Q: One leucine on a target helix touches three side chains of the starting nanobody. What protein does it belong to?

A: A predicted transcriptional regulator from Eubacteriales, possibly just one domain. The structures and binding effects here may be plausible, but all are computed and none measured.

Q: The target reads: MRVKGITAKEKAEQLLRQAEAGEYLLQLRSKKGVSLAQLGEKVGVSANYLSEIERGLKVPSDLLIRELAGYYGTDENIIFKKYGKTPLAAIEEVNDNPTLQKTLTEIRRNKKLTDDQKQELYDKVYELYQEFINKGV

The nanobody, numbered sequentially like the target, starts as: QVQLVESGGGLVQAGGSLRLSCAASGSTSSIKFMGWYRQAPGKERELVAAIVLRGGTTYYADSVKGRFTISRDNAKNTVYLQMNSLKPEDTAVYYCAAKRGVDDPAYWGQGTQVTVSS

Predicted structure:
Amino acid sequence: MRVKGITAKEKAEQLLRQAEAGEYLLQLRSKKGVSLAQLGEKVGVSANYLSEIERGLKVPSDLLIRELAGYYGTDENIIFKKYGKTPLAAIEEVNDNPTLQKTLTEIRRNKKLTDDQKQELYDKVYELYQEFINKGV
Amino acid sequence: QVQLVESGGGLVQAGGSLRLSCAASGSTSSIKFMGWYRQAPGKERELVAAIVLRGGTTYYADSVKGRFTISRDNAKNTVYLQMNSLKPEDTAVYYCAAKRGVDDPAYWGQGTQVTVSS
């Protein structure tokens, strides 16, 4: 019923990811040549909040990550990866497609499949997608 | 190789203060994180305070915010934990830890006992 709490090891790793991701965002802003105030006006948050994000004190929301990536002209998935977060596009695909959500849930809960067999299944799904694209659909 | 040596633990009355020190030696140049953990008998080890060495970003557990302060002496590879307004529930073994990066194992000190009497 309760989600297990984060371990002390996982907390330390989260702090380091936040710091490294914040540094990356600072580097992007420095390269763009804008102030925290200018960025905040563009993405709809305070300069102080952006400063806290860049210093690794706060984790931006998924939507803010997308807005920052759009403003900087970079792939949002690079930022999600630096925070150790699932890409927002993948979350949206699952939420928007009940059959996909059901399929992924059933695969995860299937006690007849080993973890290696589940991975093989996901690899085959990707191969099917690539075949579909190569046929010029 | 990194070695961490804690000091400054002891017995103190509730409302009192202690200052813990953690001196790092060895191959310290690539350490990015230093933190203080504590473990009371029968409880899991918890992160109490940490400093990410780039930029000096700090973290505090809610139970110690406003009472504890982590700081760093850049010249001495030493971090400190200033513990004010101590409570009996702060009684624990306090451990210093250091990490090079997210995927690297932590280095641990041997621990120092802090006992807060009522």

Binder Lys32, in CDR1, forms a salt bridge with target Glu20. Would K32R help or hurt?

A: Neither, in the prediction. Arginine also reaches target Glu23, with no evident benefit. The parent sequence, meaning the best so far, keeps lysine.

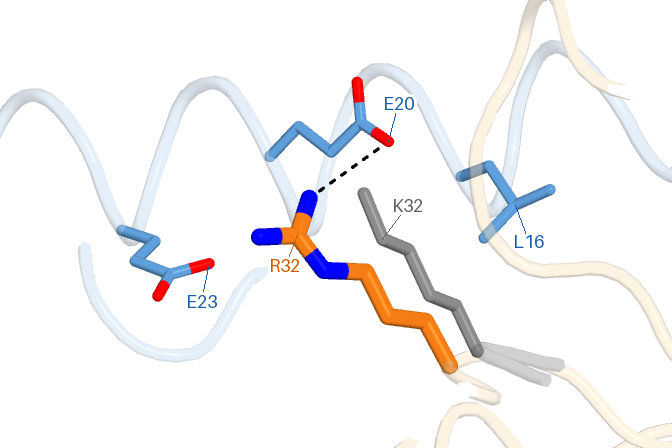
K32R near target Leu16, Glu20 and Glu23, with the old side chain gray, the new one orange and the target blue. Throughout, dashed lines are the polar contacts of just the one model drawn; the discussion ignores those that don't recur across predictions.

Q: Binder Val52, in CDR2, rests on target Ala19. Before I order V52I, does it hurt binding?

A: No, it is predicted to help, and it enters the parent sequence. Isoleucine adds target Leu15 and Leu16, so its extra carbon probably fills out a hydrophobic patch.

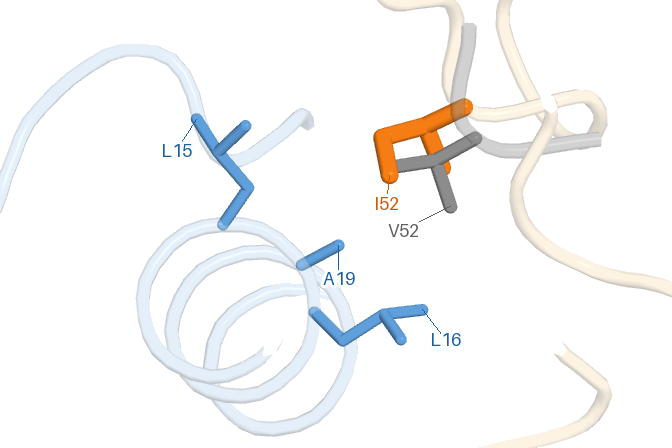
V52I near target Leu15, Leu16 and Ala19.

Q: Binder Arg54, in CDR2, lies against target Glu23 and pairs with its charge. Is R54Y an improvement or a liability?

A: Neither, as modelled, so arginine stays. Tyrosine touches target Ala19, Glu23 and Arg55 and hydrogen-bonds to the target's Glu54 backbone, perhaps offsetting the lost salt bridge.

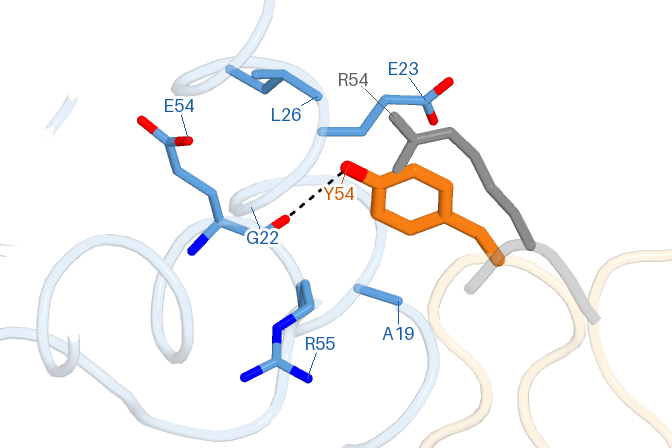
R54Y near target Ala19, Glu23, Glu54 and Arg55.

Q: Binder Gly55, also in CDR2, has no lasting contact. Does G55N weaken or strengthen the grip?

A: It strengthens the predicted grip and is kept. Asparagine hydrogen-bonds to the backbone of target Arg55 and Gly56 and leans on Leu57, probably anchoring that loop. Elsewhere, binder Asp103 gains a salt bridge with target Arg17, while binder Phe33, Tyr37 and Leu47 lose contacts.

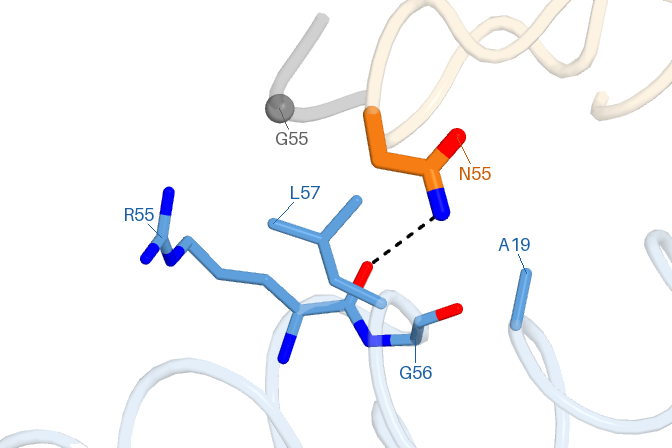
G55N near target Arg55, Gly56 and Leu57.

Q: Binder Thr57, in CDR2, now sits against target Leu15. Would T57P help or hurt?

A: Hurt, by the prediction, so threonine stays. Proline meets target Leu57 instead, the binder shifts, and its residues 54 and 55 lose hydrogen bonds to the target backbone. Proline's rigid ring and missing amide hydrogen may distort CDR2.

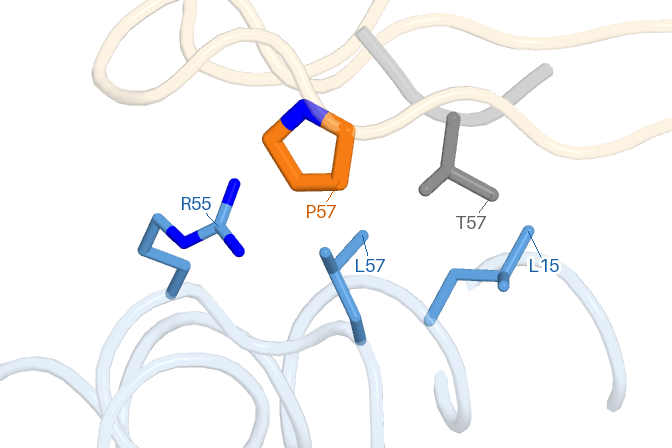
T57P near target Leu15, Arg55 and Leu57.

Q: Binder Tyr59, in CDR2, covers target Ala8, Lys11 and Leu15. Would ordering Y59R cost me binding?

A: Yes, predicted binding suffers badly, and the swap is dropped. No reliable placement emerges, though repulsion from target Lys11 is a plausible cause.

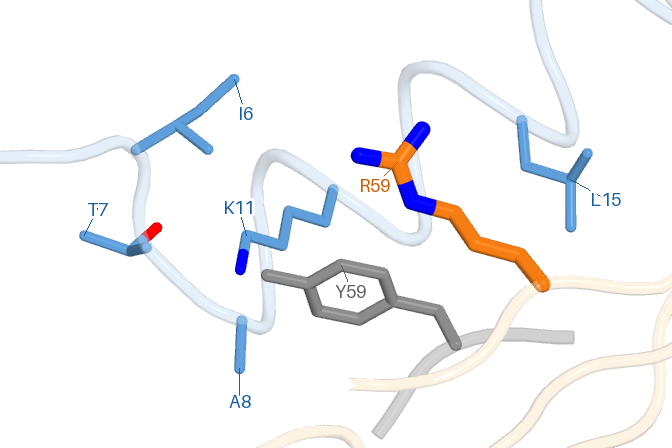
Y59R near target Ala8, Lys11 and Leu15.

Q: Binder Thr28, in CDR1, makes no consistent contact. Does T28I improve binding, or is it a liability?

A: It is computed to be neutral and is not kept. Isoleucine also stays clear of the target.

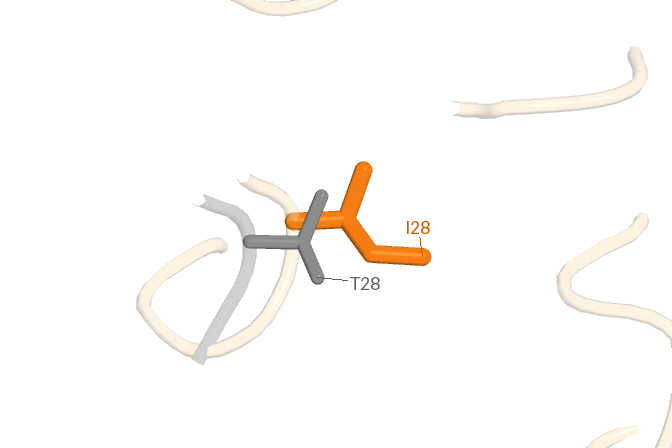
T28I, with no target residue close enough to draw.

Q: Does T57S, trimming the binder threonine that touches target Leu15, loosen or tighten the grip?

A: The predicted grip is essentially unchanged, so threonine remains. Serine only grazes target Leu15 and Leu57, and binder Tyr59 loses Leu15. Threonine's methyl group seems dispensable.

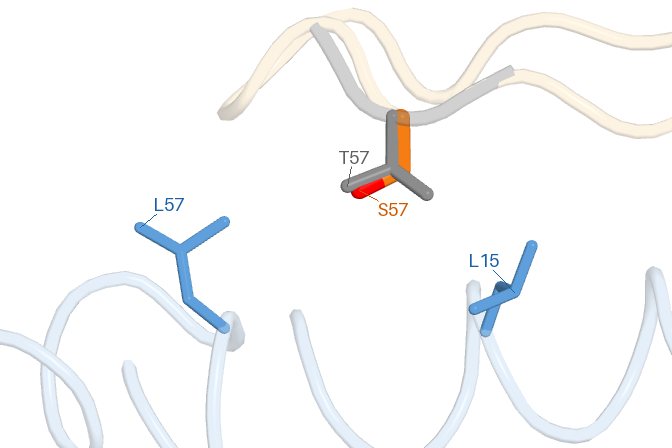
T57S near target Leu15 and Leu57.

Q: Binder Ile52 nestles against target Leu15 and Leu16. Would I52W help or hurt?

A: Hurt, severely, in the prediction, so isoleucine stays. The mutant has no dependable binding position, perhaps because the indole is too bulky.

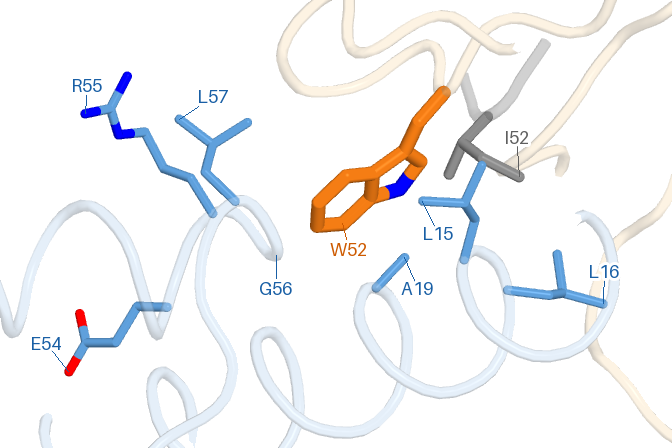
I52W near target Leu15, Leu16 and Ala19.

Q: Before I order I52R, replacing that same contact with the two target leucines, does it harm binding?

A: Yes, the predicted loss is large, and the parent sequence stands. The modelled placement is uncertain, but a long, charged side chain probably suits this snug, greasy patch poorly.

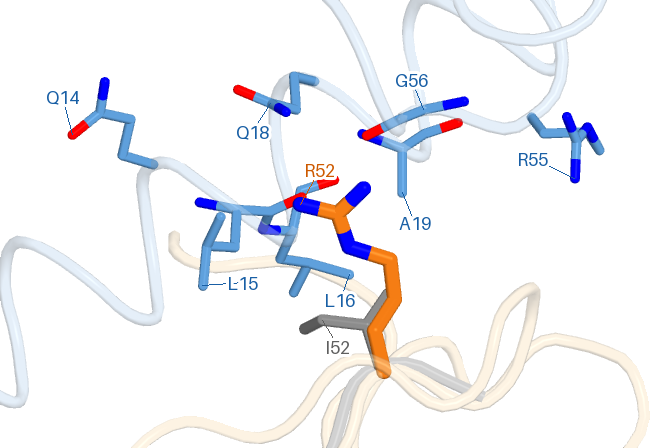
I52R, overlaid on the parent sequence's pose, near target Leu15, Leu16 and Ala19.

Q: Binder Tyr59 contacts target Ala8, Lys11 and Leu15, while binder Arg100, in CDR3, just brushes target Glu20. Is Y59D+R100V an improvement or a liability?

A: It improves predicted binding, and both swaps are kept. Aspartate lies against target Lys11 and hydrogen-bonds to the target's Ala12 backbone, while valine still only skims Glu20. A negative charge may suit the nearby lysine, but neither swap can be credited alone.

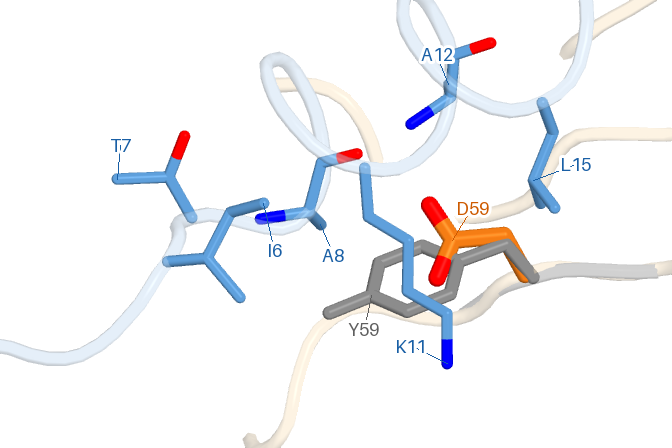
Y59D near target Ala8, Lys11, Ala12 and Leu15.

Q: Binder Arg54 now touches target Ala19 and Glu23 and hydrogen-bonds to the target's Glu54 backbone. Does R54G weaken or strengthen the grip?

A: It greatly weakens the predicted grip and is discarded. No convincing complex emerges. Since tyrosine is tolerated, the position probably needs a substantial side chain more than a charge.

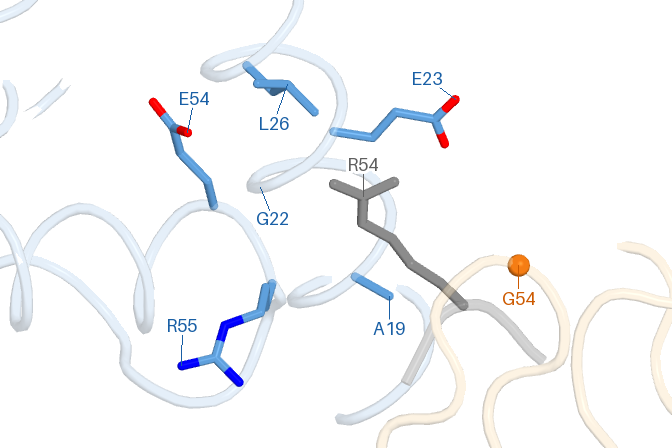
R54G near target Ala19, Glu23 and Glu54.

Q: Binder Ile52 touches target Leu15 and Leu16, and binder Thr57 shares Leu15. Would I52W+T57W help or hurt?

A: Hurt, heavily, as modelled, so neither is kept. The mutant cannot be placed reliably. I52W alone could account for that, leaving tryptophan's effect at 57 unknown.

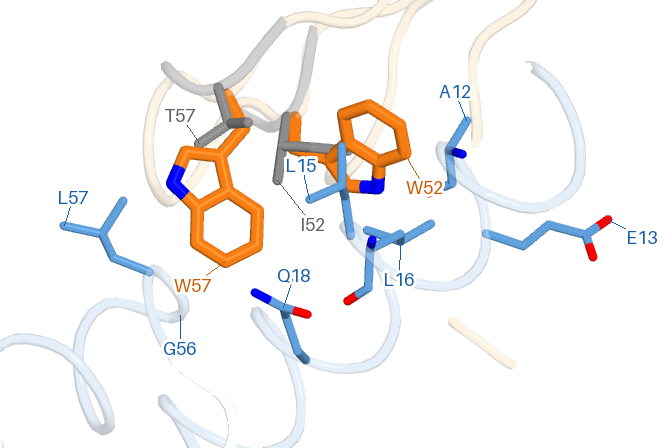
I52W+T57W, overlaid on the parent sequence's pose, near target Leu15, Leu16 and Leu57.

Q: Binder Phe33, in CDR1, rests on target Leu16, and binder Asp59 meets target Lys11 and the Ala12 backbone. If I order F33Y+D59S, does binding suffer?

A: No, the pair is predicted to be neutral, and the parent sequence stands. Tyrosine retains target Leu16, while serine touches target Lys11 and Ala12 and hydrogen-bonds to the Ala8 backbone. Binder Val102 loses target Glu13. A small polar residue may suffice at 59, though the swaps could mask each other.

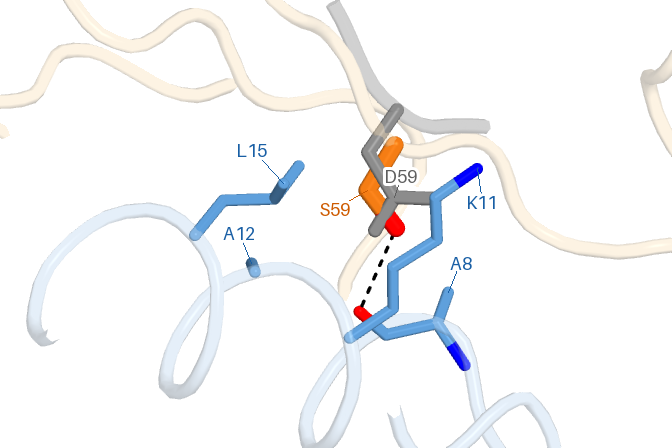
D59S near target Ala8, Lys11 and Ala12.

Q: Binder Thr57 still touches target Leu15. With Asp59 and Val100 now in the binder, is T57S a gain or a liability?

A: Neither, computationally, so threonine stays. Serine keeps target Leu15, although binder Val102 loses target Glu13. Either small hydroxyl side chain seems adequate.

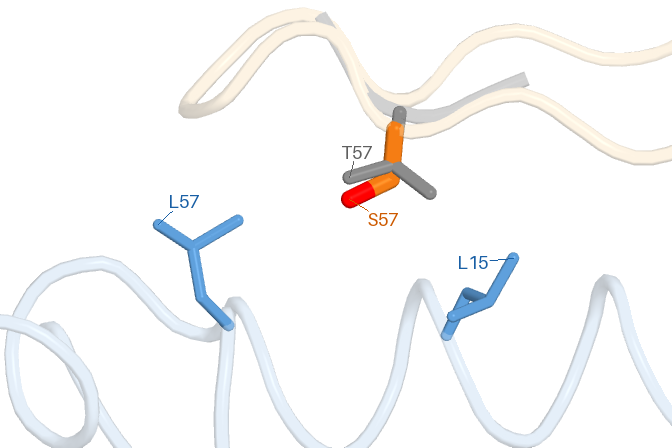
T57S near target Leu15 and Leu57.

Q: Binder Thr57 lies on target Leu15, and binder Asp59 engages target Lys11 and Ala12. Does T57P+D59Y weaken or strengthen the grip?

A: It weakens the predicted grip sharply and is dropped. The binder moves, leaving proline faintly touching target Arg55 and Leu57, and tyrosine on Leu15. Binder Arg54 loses target Ala19 and its hydrogen bond to Glu54. Proline probably contributes, given its effect alone, but undoing Y59D may add to the loss.

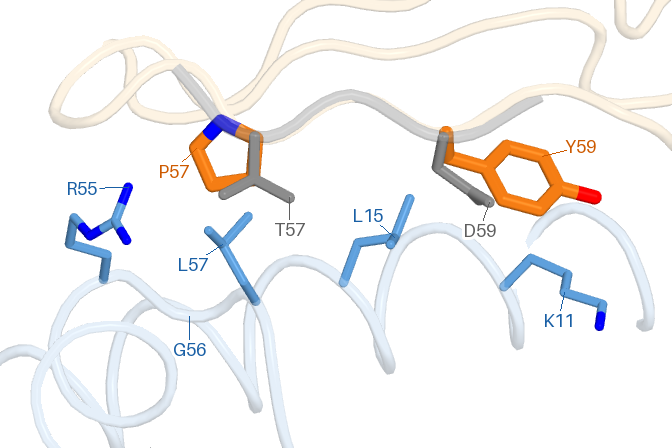
T57P+D59Y, with the parent sequence overlaid on the new pose, near target Lys11, Leu15, Arg55 and Leu57.

Q: Which design is best overall?

A: The one carrying V52I+G55N+Y59D+R100V. It is predicted to bind far better than the start, with moderate confidence in its interface.

Its sequence is: QVQLVESGGGLVQAGGSLRLSCAASGSTSSIKFMGWYRQAPGKERELVAAIILRNGTTDYADSVKGRFTISRDNAKNTVYLQMNSLKPEDTAVYYCAAKVGVDDPAYWGQGTQVTVSS

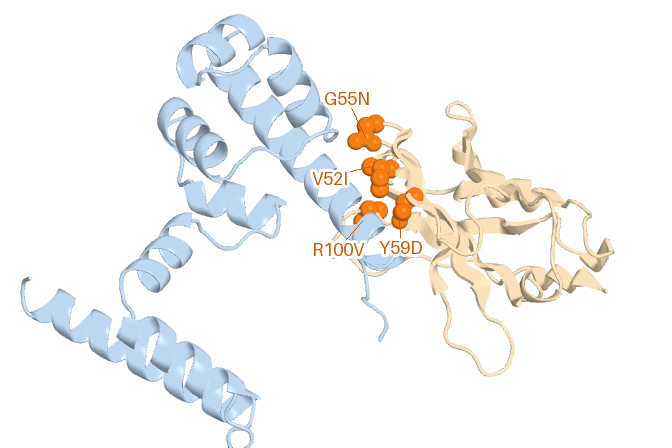
The whole final complex, with the target pale blue, the binder pale orange and side chains that differ from the start as orange spheres.

Q: What does this target want from a binder?

A: The predictions favor hydrophobic cover for target Leu15 and Leu16, from a mid-sized branched residue at binder 52 and an aromatic ring at 33. In CDR2, they also favor arginine or tyrosine at 54, asparagine at 55 to bond with the target loop's backbone, threonine or serine at 57, and a small polar residue at 59, seen alongside Val100.

Binder Lys32 and Asp103 pair with target Glu20 and Arg17, and binder Val102 lies along the same helix, though neither CDR3 residue is tested by a swap. The predictions argue against tryptophan or arginine at binder 52, glycine at 54, proline at 57 and arginine at 59.